Designing a minibinder against an antitoxin domain

A tryptophan closes the chain of this target, an antitoxin Xre/MbcA/ParS-like toxin-binding domain-containing protein from Micrococcaceae. The sequence used here may be a single domain of it. All structures and changes in binding described below come from prediction, and none from measurement.

Target: MATENVWASVEAEFGLLTSVQVAALTGSKKSSRSLAADQRAAGKIMGVRRGNAYLYPGFQFDTANGRVRPAIPRLVATARDCGWDGEDLILWLVSPSGYFGSDRPVEHLGDEDVLDKLRRAATVDW

Starting binder, 65 residues: MSERELEEFEERMEAKFEMMMEMALRRLRKKPGDGASKKEYRKAFEAFLRRMFTRKYERFLARNA

The two are predicted to dock like this:
């Protein structure tokens, strides 16, 4: 499947974290399998379904500070407003985009106009 | 919906998909970087674009059911 090849590339470049790894990375005193799922349900992070579990692309996390990067919840909220699910958003983030001169949006998560560009991409008549 | 209308829609979608892929490939050829990375980026864009076009096709079918 074409998307499985992309998930393999995401894993190679960024990692695909398990729920336990997310909990450990974000500084909980005790790891919990439900923390990542709760954060995903709350729109704080996005995951891909692999088999019976969700895995979480590593680009979402600021490992130095033990937190989710602030842009991520904003991107997830904007995508949901436009009818995109987490996999739509991940694919957009790791794909070359004309809005970024053929860079990938994931390379520009700190840019102030990234949310506007996401909204444009998600609402264009493809 | 007639079989002809469906075929015309599918032809327009295929043409637009091919055009957008070609535009993306042209931009990638101009980008500095190694070919292995560009191959992976092309795969990601293709997967993204197919997902968007599948959604468009499903909406067309639902609207014209």
């Amino acid at each position: 499947m074409a998307t499985e090849n992309v998930w393999a590339s995401v894993e190679a470049e960024f990692g695909l974290l398990t729920s336990v790894q997310v909990a450990a990375l974000t500084g909980s005193k005790k790891s919990s399998r439900s923390l990542a799922a709760d954060q995903r349900a709350a729109g704080k992070i996005m995951g891909v379904r692999r088999g019976n579990a969700y895995l979480y692309p590593g680009f979402q996390f600021d490992t130095a500070n033990g937190r989710v990067r602030p842009a991520i919840p904003r991107l997830v909220a904007t995508a949901r407003d436009c009818g995109w699910d987490g996999e739509d958003l991940i694919l957009w983030l790791v794909s070359p985009s004309g809005y970024f001169g053929s860079d990938r949006p994931v390379e520009h998560l700190g840019d102030e106009d990234v949310l506007d560009k996401l909204r444009r991409a998600a609402t264009v008549d493809w | 919906m007639s079989e002809r209308e469906l075929e015309e829609f599918e032809e327009r979608m295929e043409a637009k998909f091919e055009m957008m892929m070609e535009m993306a490939l042209r931009r990638l050829r101009k980008k500095p970087g190694d070919g292995a990375s560009k191959k992976e980026y092309r795969k990601a864009f293709e997967a993204f674009l197919r997902r968007m076009f599948t959604r468009k096709y499903e909406r067309f079918l639902a609207r014209n059911a």

That tryptophan, Trp126, is surrounded by the binder's Lys16 and Met20 from the first helix and several side chains from the second. The second helix also meets a hydrophobic patch on the target (Trp84, Leu91, Trp92) and an acidic cluster (Asp85, Glu87, Asp88). Each candidate makes replacements in the running best, initially the starting binder, and is ranked against it on predicted binding.

What happens with R27Q, A44P and F48V? The candidate ranks far worse, and its position on the target cannot be predicted reliably. In the running best, the binder's Phe48 lies against the target's Trp84, Leu91, Trp92 and Trp126, a span valine is probably too small to cover. Ala44 makes a backbone hydrogen bond with the target's Ser95, and proline could distort the helix there. Arg27 only grazes the target.

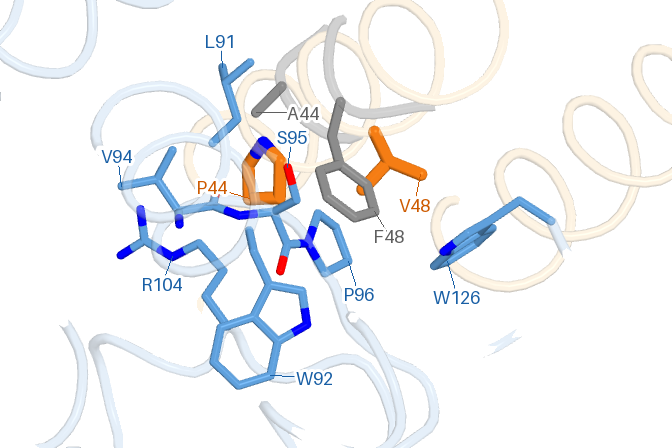
F48V and A44P laid onto the earlier pose near the target's Leu91, Trp92 and Ser95, with old side chains gray, new ones orange and target residues blue. Only one of the repeated predictions is pictured each time, with dashes for its possible hydrogen bonds; the text goes by what most predictions agree on, which may be fewer bonds.

How do K16Y, R51K and M52V fare? They rank far worse, again without a dependable model of the complex. The binder's Lys16 had hydrogen-bonded to the backbone of the target's Asp125, Arg51 had formed salt bridges with the acidic cluster, and Met52 had reached Trp84, Asp88 and Trp126. Lysine keeps arginine's charge but lacks its broad hydrogen-bonding tip, and valine is short and less suited to a helix. Any of these replacements could be responsible.

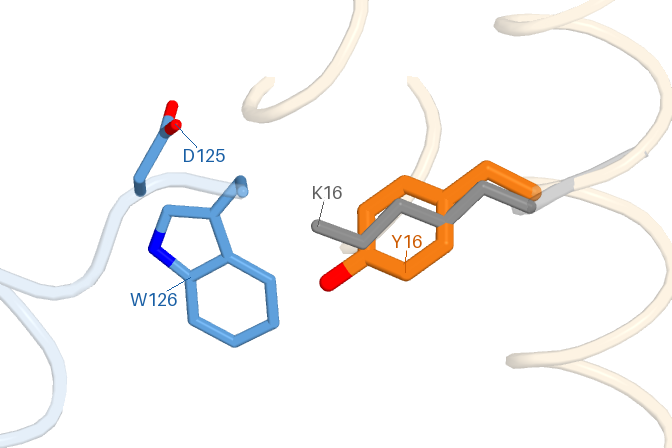
K16Y laid onto the earlier pose, beside the target's Asp125 and Trp126.

What about F48Y, F53M and R55F? This candidate ranks far worse, and its placement is uncertain. Tyrosine adds a hydroxyl where the binder's Phe48 sits in hydrophobic surroundings, and methionine replaces a ring that rests on the target's Trp126. Phenylalanine cannot make Arg55's salt bridge to the target's Asp88.

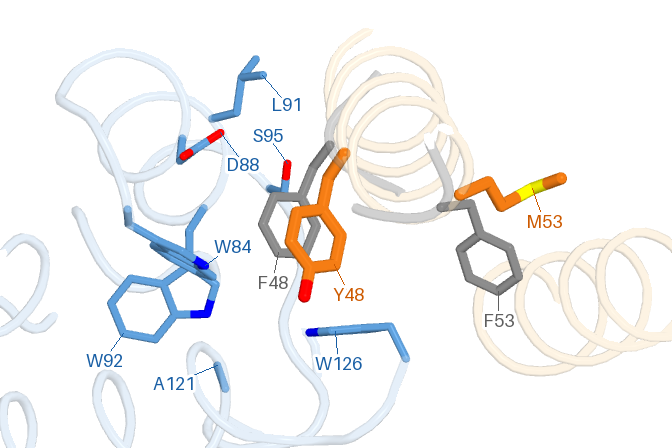
F48Y and F53M laid onto the earlier pose, with the target's Trp84, Leu91, Trp92 and Trp126.

Where does R51K with M52W land? It ranks far worse, with no trustworthy binding mode. Tryptophan may be too bulky for the space that the binder's Met52 occupies between the target's Trp84 and Trp126. Lysine may also engage the acidic cluster less well than Arg51, and the effects cannot be separated.

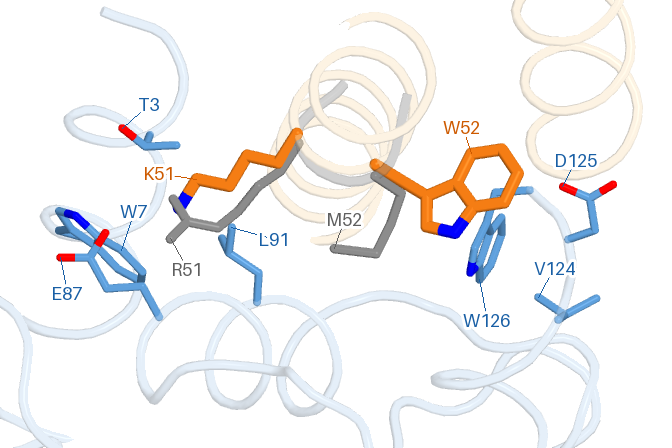
M52W and R51K laid onto the earlier pose, near the target's Glu87, Leu91 and Trp126.

What do K16R and K31L do? Together they rank far worse and leave the binder's position unresolved. Lys31, in the binder's loop, touches the target's Ser102 and pairs with Asp103, a charge interaction that leucine cannot offer. Arginine at 16 stays positive but brings a larger tip to Asp125 and Trp126.

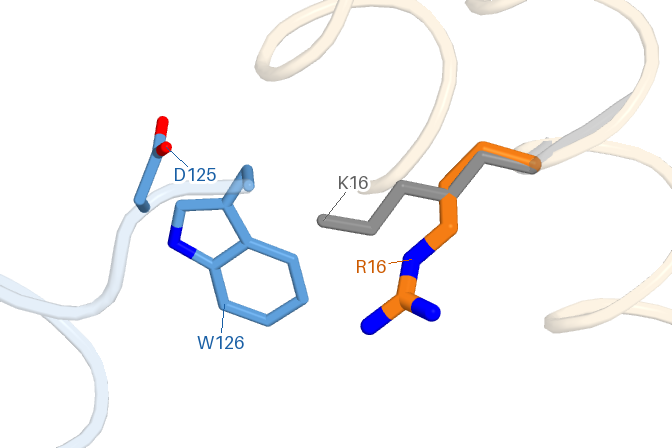
K16R laid onto the earlier pose, next to the target's Asp125 and Trp126.

And Y41R with F48E? The pair ranks far worse, and no reliable complex emerges. Glutamate at binder position 48 would put a negative charge into the hydrophobic patch, close to the target's Asp88, which is likely to be costly. Arginine at 41 replaces a ring lying against the target's Pro96 and Arg104, and might repel the latter.

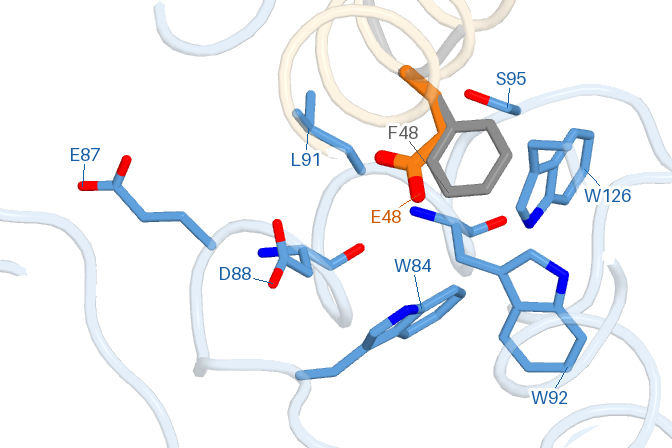
F48E laid onto the earlier pose, among the target's Trp84, Asp88, Leu91 and Trp92.

How does the binder respond to E40D and F48Y? It ranks far worse and cannot be placed with confidence. Aspartate may be too short to keep the hydrogen bond from the binder's Glu40 to the target's Ser9. Tyrosine at 48 has now appeared with different partners and the same result, which suggests, without proving, that its hydroxyl fits poorly.

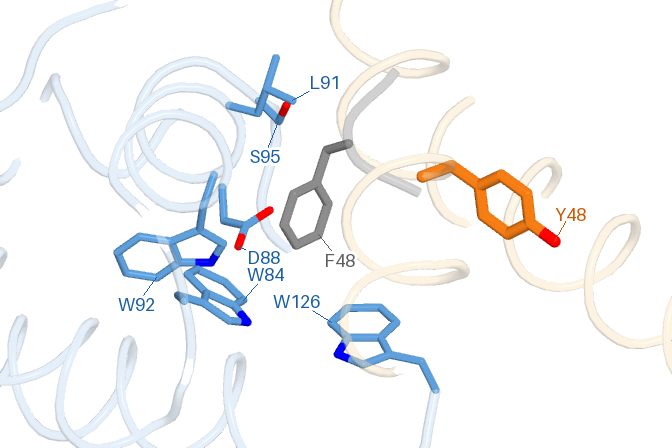
F48Y laid onto the earlier pose, facing the target's Trp84, Leu91, Trp92 and Trp126.

What comes of K31N, Y41Q and R55V? The result ranks far worse, with an unreliable predicted arrangement. The binder gives up the positive charges that paired with the target's Asp103 and Asp88, along with the ring on Pro96. Losing charge complementarity on this acidic surface is a plausible cause.

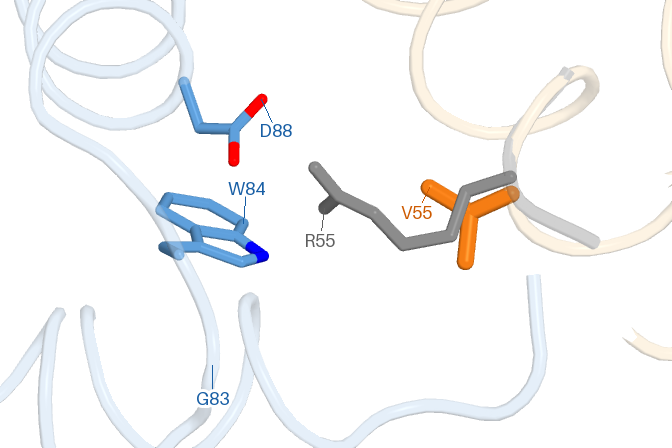
R55V laid onto the earlier pose, near the target's Gly83, Trp84 and Asp88.

How do M13L and R27K compare? This candidate ranks better and becomes the running best, so both replacements carry forward. Neither methionine nor leucine at binder position 13 makes a lasting contact with the target. Arg27 had brushed the target's Gly98 and Ser102, and lysine brushes only Ser102. These contacts do not explain the gain, which might arise within the binder's first helix.

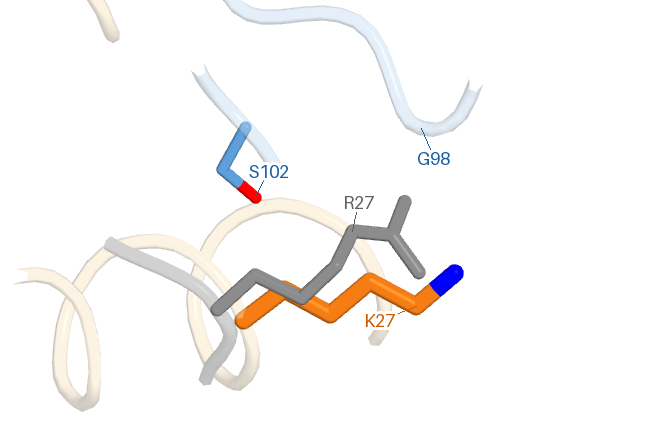
R27K beside the target's Gly98 and Ser102.

What follows from F17A, K27E and K43S? They rank far worse, and the model loses its certainty about where the binder sits. The binder's Phe17 had no stable target contact, while Lys27 and Lys43 only skimmed the target's Ser102 and Val6, respectively. Removing the ring might weaken the binder's own core, and the loss of positive charge might suit the acidic site poorly.

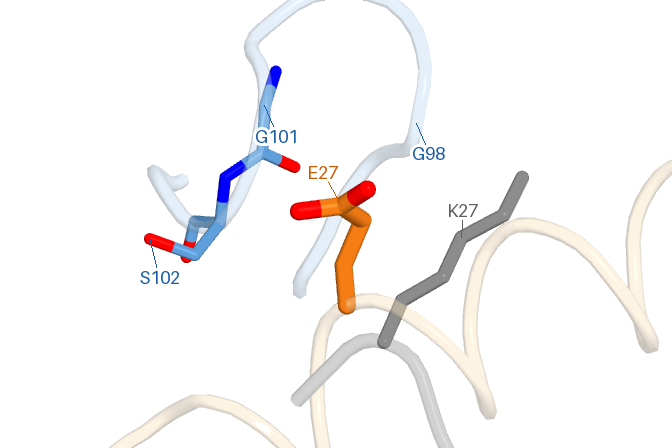
K27E near the target's Gly98, Gly101 and Ser102.

Where do E40D, L49I and R51Q leave the design? It ranks far worse, without a credible docking position. Neutral glutamine cannot reproduce the salt bridges from the binder's Arg51 to the target's Asp85, Glu87 and Asp88. Isoleucine also reshapes a side chain that touches Trp126, and aspartate shortens the one that reaches Ser9.

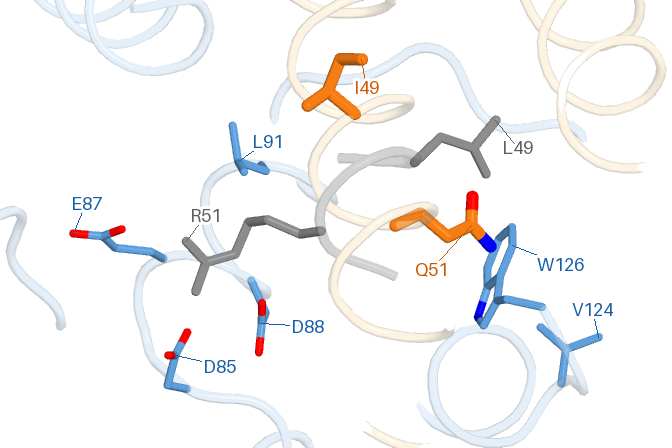
R51Q and L49I laid onto the earlier pose, with the target's Asp85, Glu87, Asp88 and Trp126.

What is the effect of R12H, G33Y and K56R? The candidate ranks about the same, and the running best stays. Binder position 12 remains out of steady contact. Tyr33 adds hydrogen bonds to the target's Asp103 and Glu107, and Lys31 gains one to the backbone of Gly101. Arg56 keeps the hydrogen bond to the backbone of the target's Trp126, but loses lysine's packing against that residue and its salt bridge to Asp125. The gains and losses may cancel.

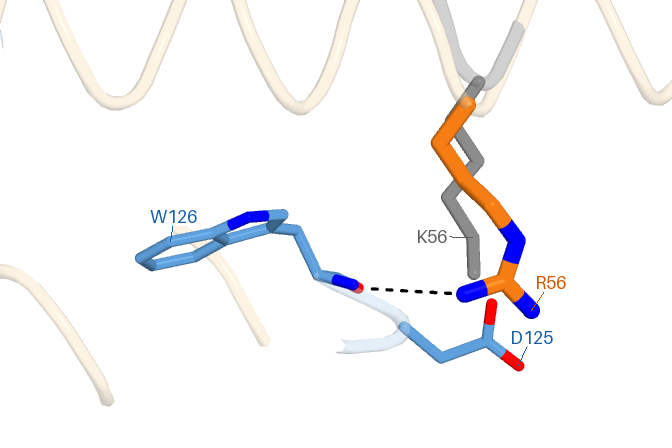
K56R next to the target's Asp125 and Trp126.

What about F53V with K56R? This pairing ranks far worse. The binder's Val53 still touches the target's Trp126, but Phe48 no longer does, and Arg56 again lacks the salt bridge to Asp125. A new hydrogen bond from Tyr41 to the target's Glu107 evidently does not compensate. Since K56R was part of a candidate that held level, suspicion falls on the smaller side chain at 53, though it is not tested alone.

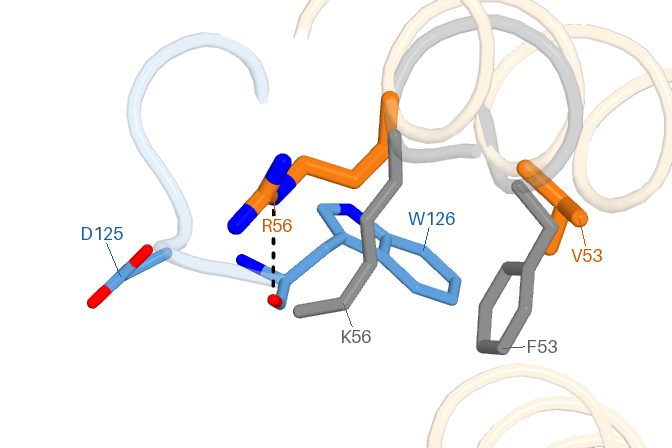
K56R and F53V around the target's Asp125 and Trp126.

How do Y41R, F45I and R51K perform? They rank far worse, and the complex is too uncertain to show new contacts. In the running best, the binder's Tyr41 touches the target's Pro96 and hydrogen-bonds to Arg104, while Phe45 covers Ser95 and Pro96. Removing both rings probably strips that loop of its cover. Every candidate with R51K has fared badly, though always with other replacements present.

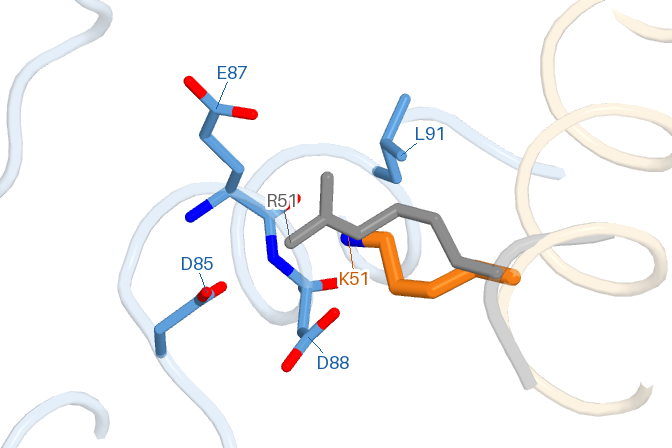
R51K laid onto the earlier pose, facing the target's Asp85, Glu87, Asp88 and Leu91.

What happens with L25A, S37T and M52Q? The candidate ranks far worse, with no settled position on the target. The binder's Leu25 and Ser37 had no consistent target contact, so any harm there may come through its own fold. Glutamine puts a polar tip where Met52 lay against the target's Trp84, Asp88 and Trp126, but this result cannot single out a cause.

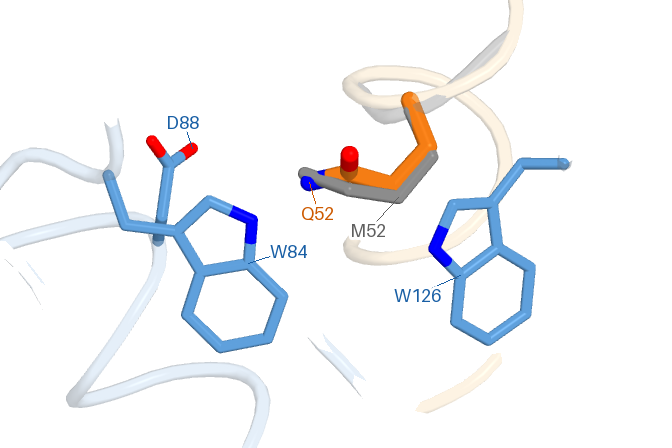
M52Q laid onto the earlier pose, near the target's Trp84, Asp88 and Trp126.

And with R42L, A47L and M52Q? This candidate ranks better, and all three replacements enter the running best. The binder's Ala47 had scarcely reached the target's Thr3, Val6 and Leu91, whereas the larger leucine sits against them. Gln52 trades methionine's packing for hydrogen bonds to the target's Trp84 and Asp88, and Arg51 settles against Glu87. Position 42 makes no steady contact either way. Glu40's hydrogen bond to Ser9 disappears, as do Ala44's contacts with Val6 and Val94.

Better filling at 47 and polar pairing at 52 are both plausible contributors. Glutamine clearly can be accommodated, so the previous candidate's drop probably depended on its other replacements.

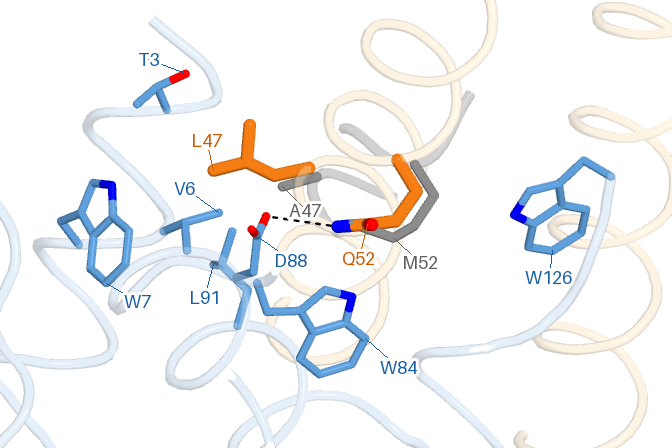
M52Q and A47L, with the target's Thr3, Val6, Trp84, Asp88 and Leu91.

What do R12H, A15R and K56R bring? They rank worse and are not kept. Binder positions 12 and 15 have no lasting target contact before or after, and this time Arg56 preserves lysine's interactions with the target's Asp125 and Trp126. Elsewhere, Lys16 loses its contact with Trp126 and Arg51 its packing on Glu87. The cause may therefore be an indirect shift at the interface.

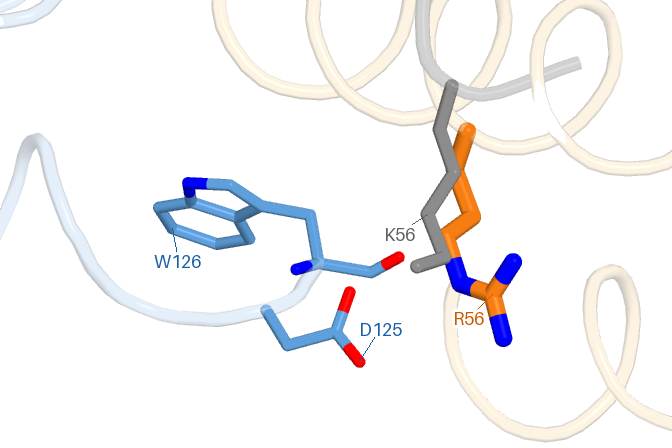
K56R alongside the target's Asp125 and Trp126.

The best design overall carries M13L, R27K, R42L, A47L and M52Q. It ranks far better than the start in predicted binding, and its interface is modelled with confidence.

Final binder: MSERELEEFEERLEAKFEMMMEMALRKLRKKPGDGASKKEYLKAFELFLRRQFTRKYERFLARNA

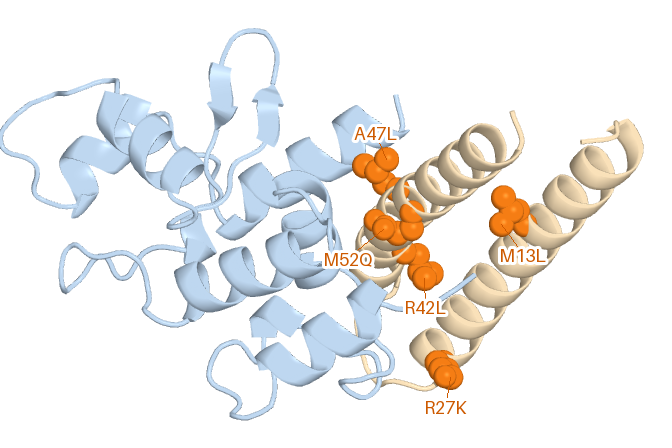
The whole final complex, with the target pale blue, the binder pale orange and the side chains that differ from the start as orange spheres.

Because the replacements came in groups, the lessons rest on patterns across candidates. The predictions favor a binder whose second helix carries most of the interface: Phe48 on the target's Trp84, Leu91 and Trp92, a leucine at 47 reaching Thr3, Val6 and Leu91, and Ala44, Phe45 and Tyr41 along the Ser95 and Pro96 loop. They favor enclosing the target's Trp126 with the binder's Met20, Leu49 and Phe53 and the long side chains of Lys16 and Lys56.

For the target's acidic residues, the favored partners are Arg51 and Arg55 at the cluster, Lys31 at Asp103 and Lys56 at Asp125, with Gln52 supplying hydrogen bonds to Trp84 and Asp88. The predictions argue against a smaller or more polar side chain at binder position 48, proline at 44, valine or tryptophan at 52, and removing the interface's aromatic rings or positive charges. Even arginine-to-lysine at 51 calls for caution, as does trimming hydrophobic residues that may hold the binder's own helices together.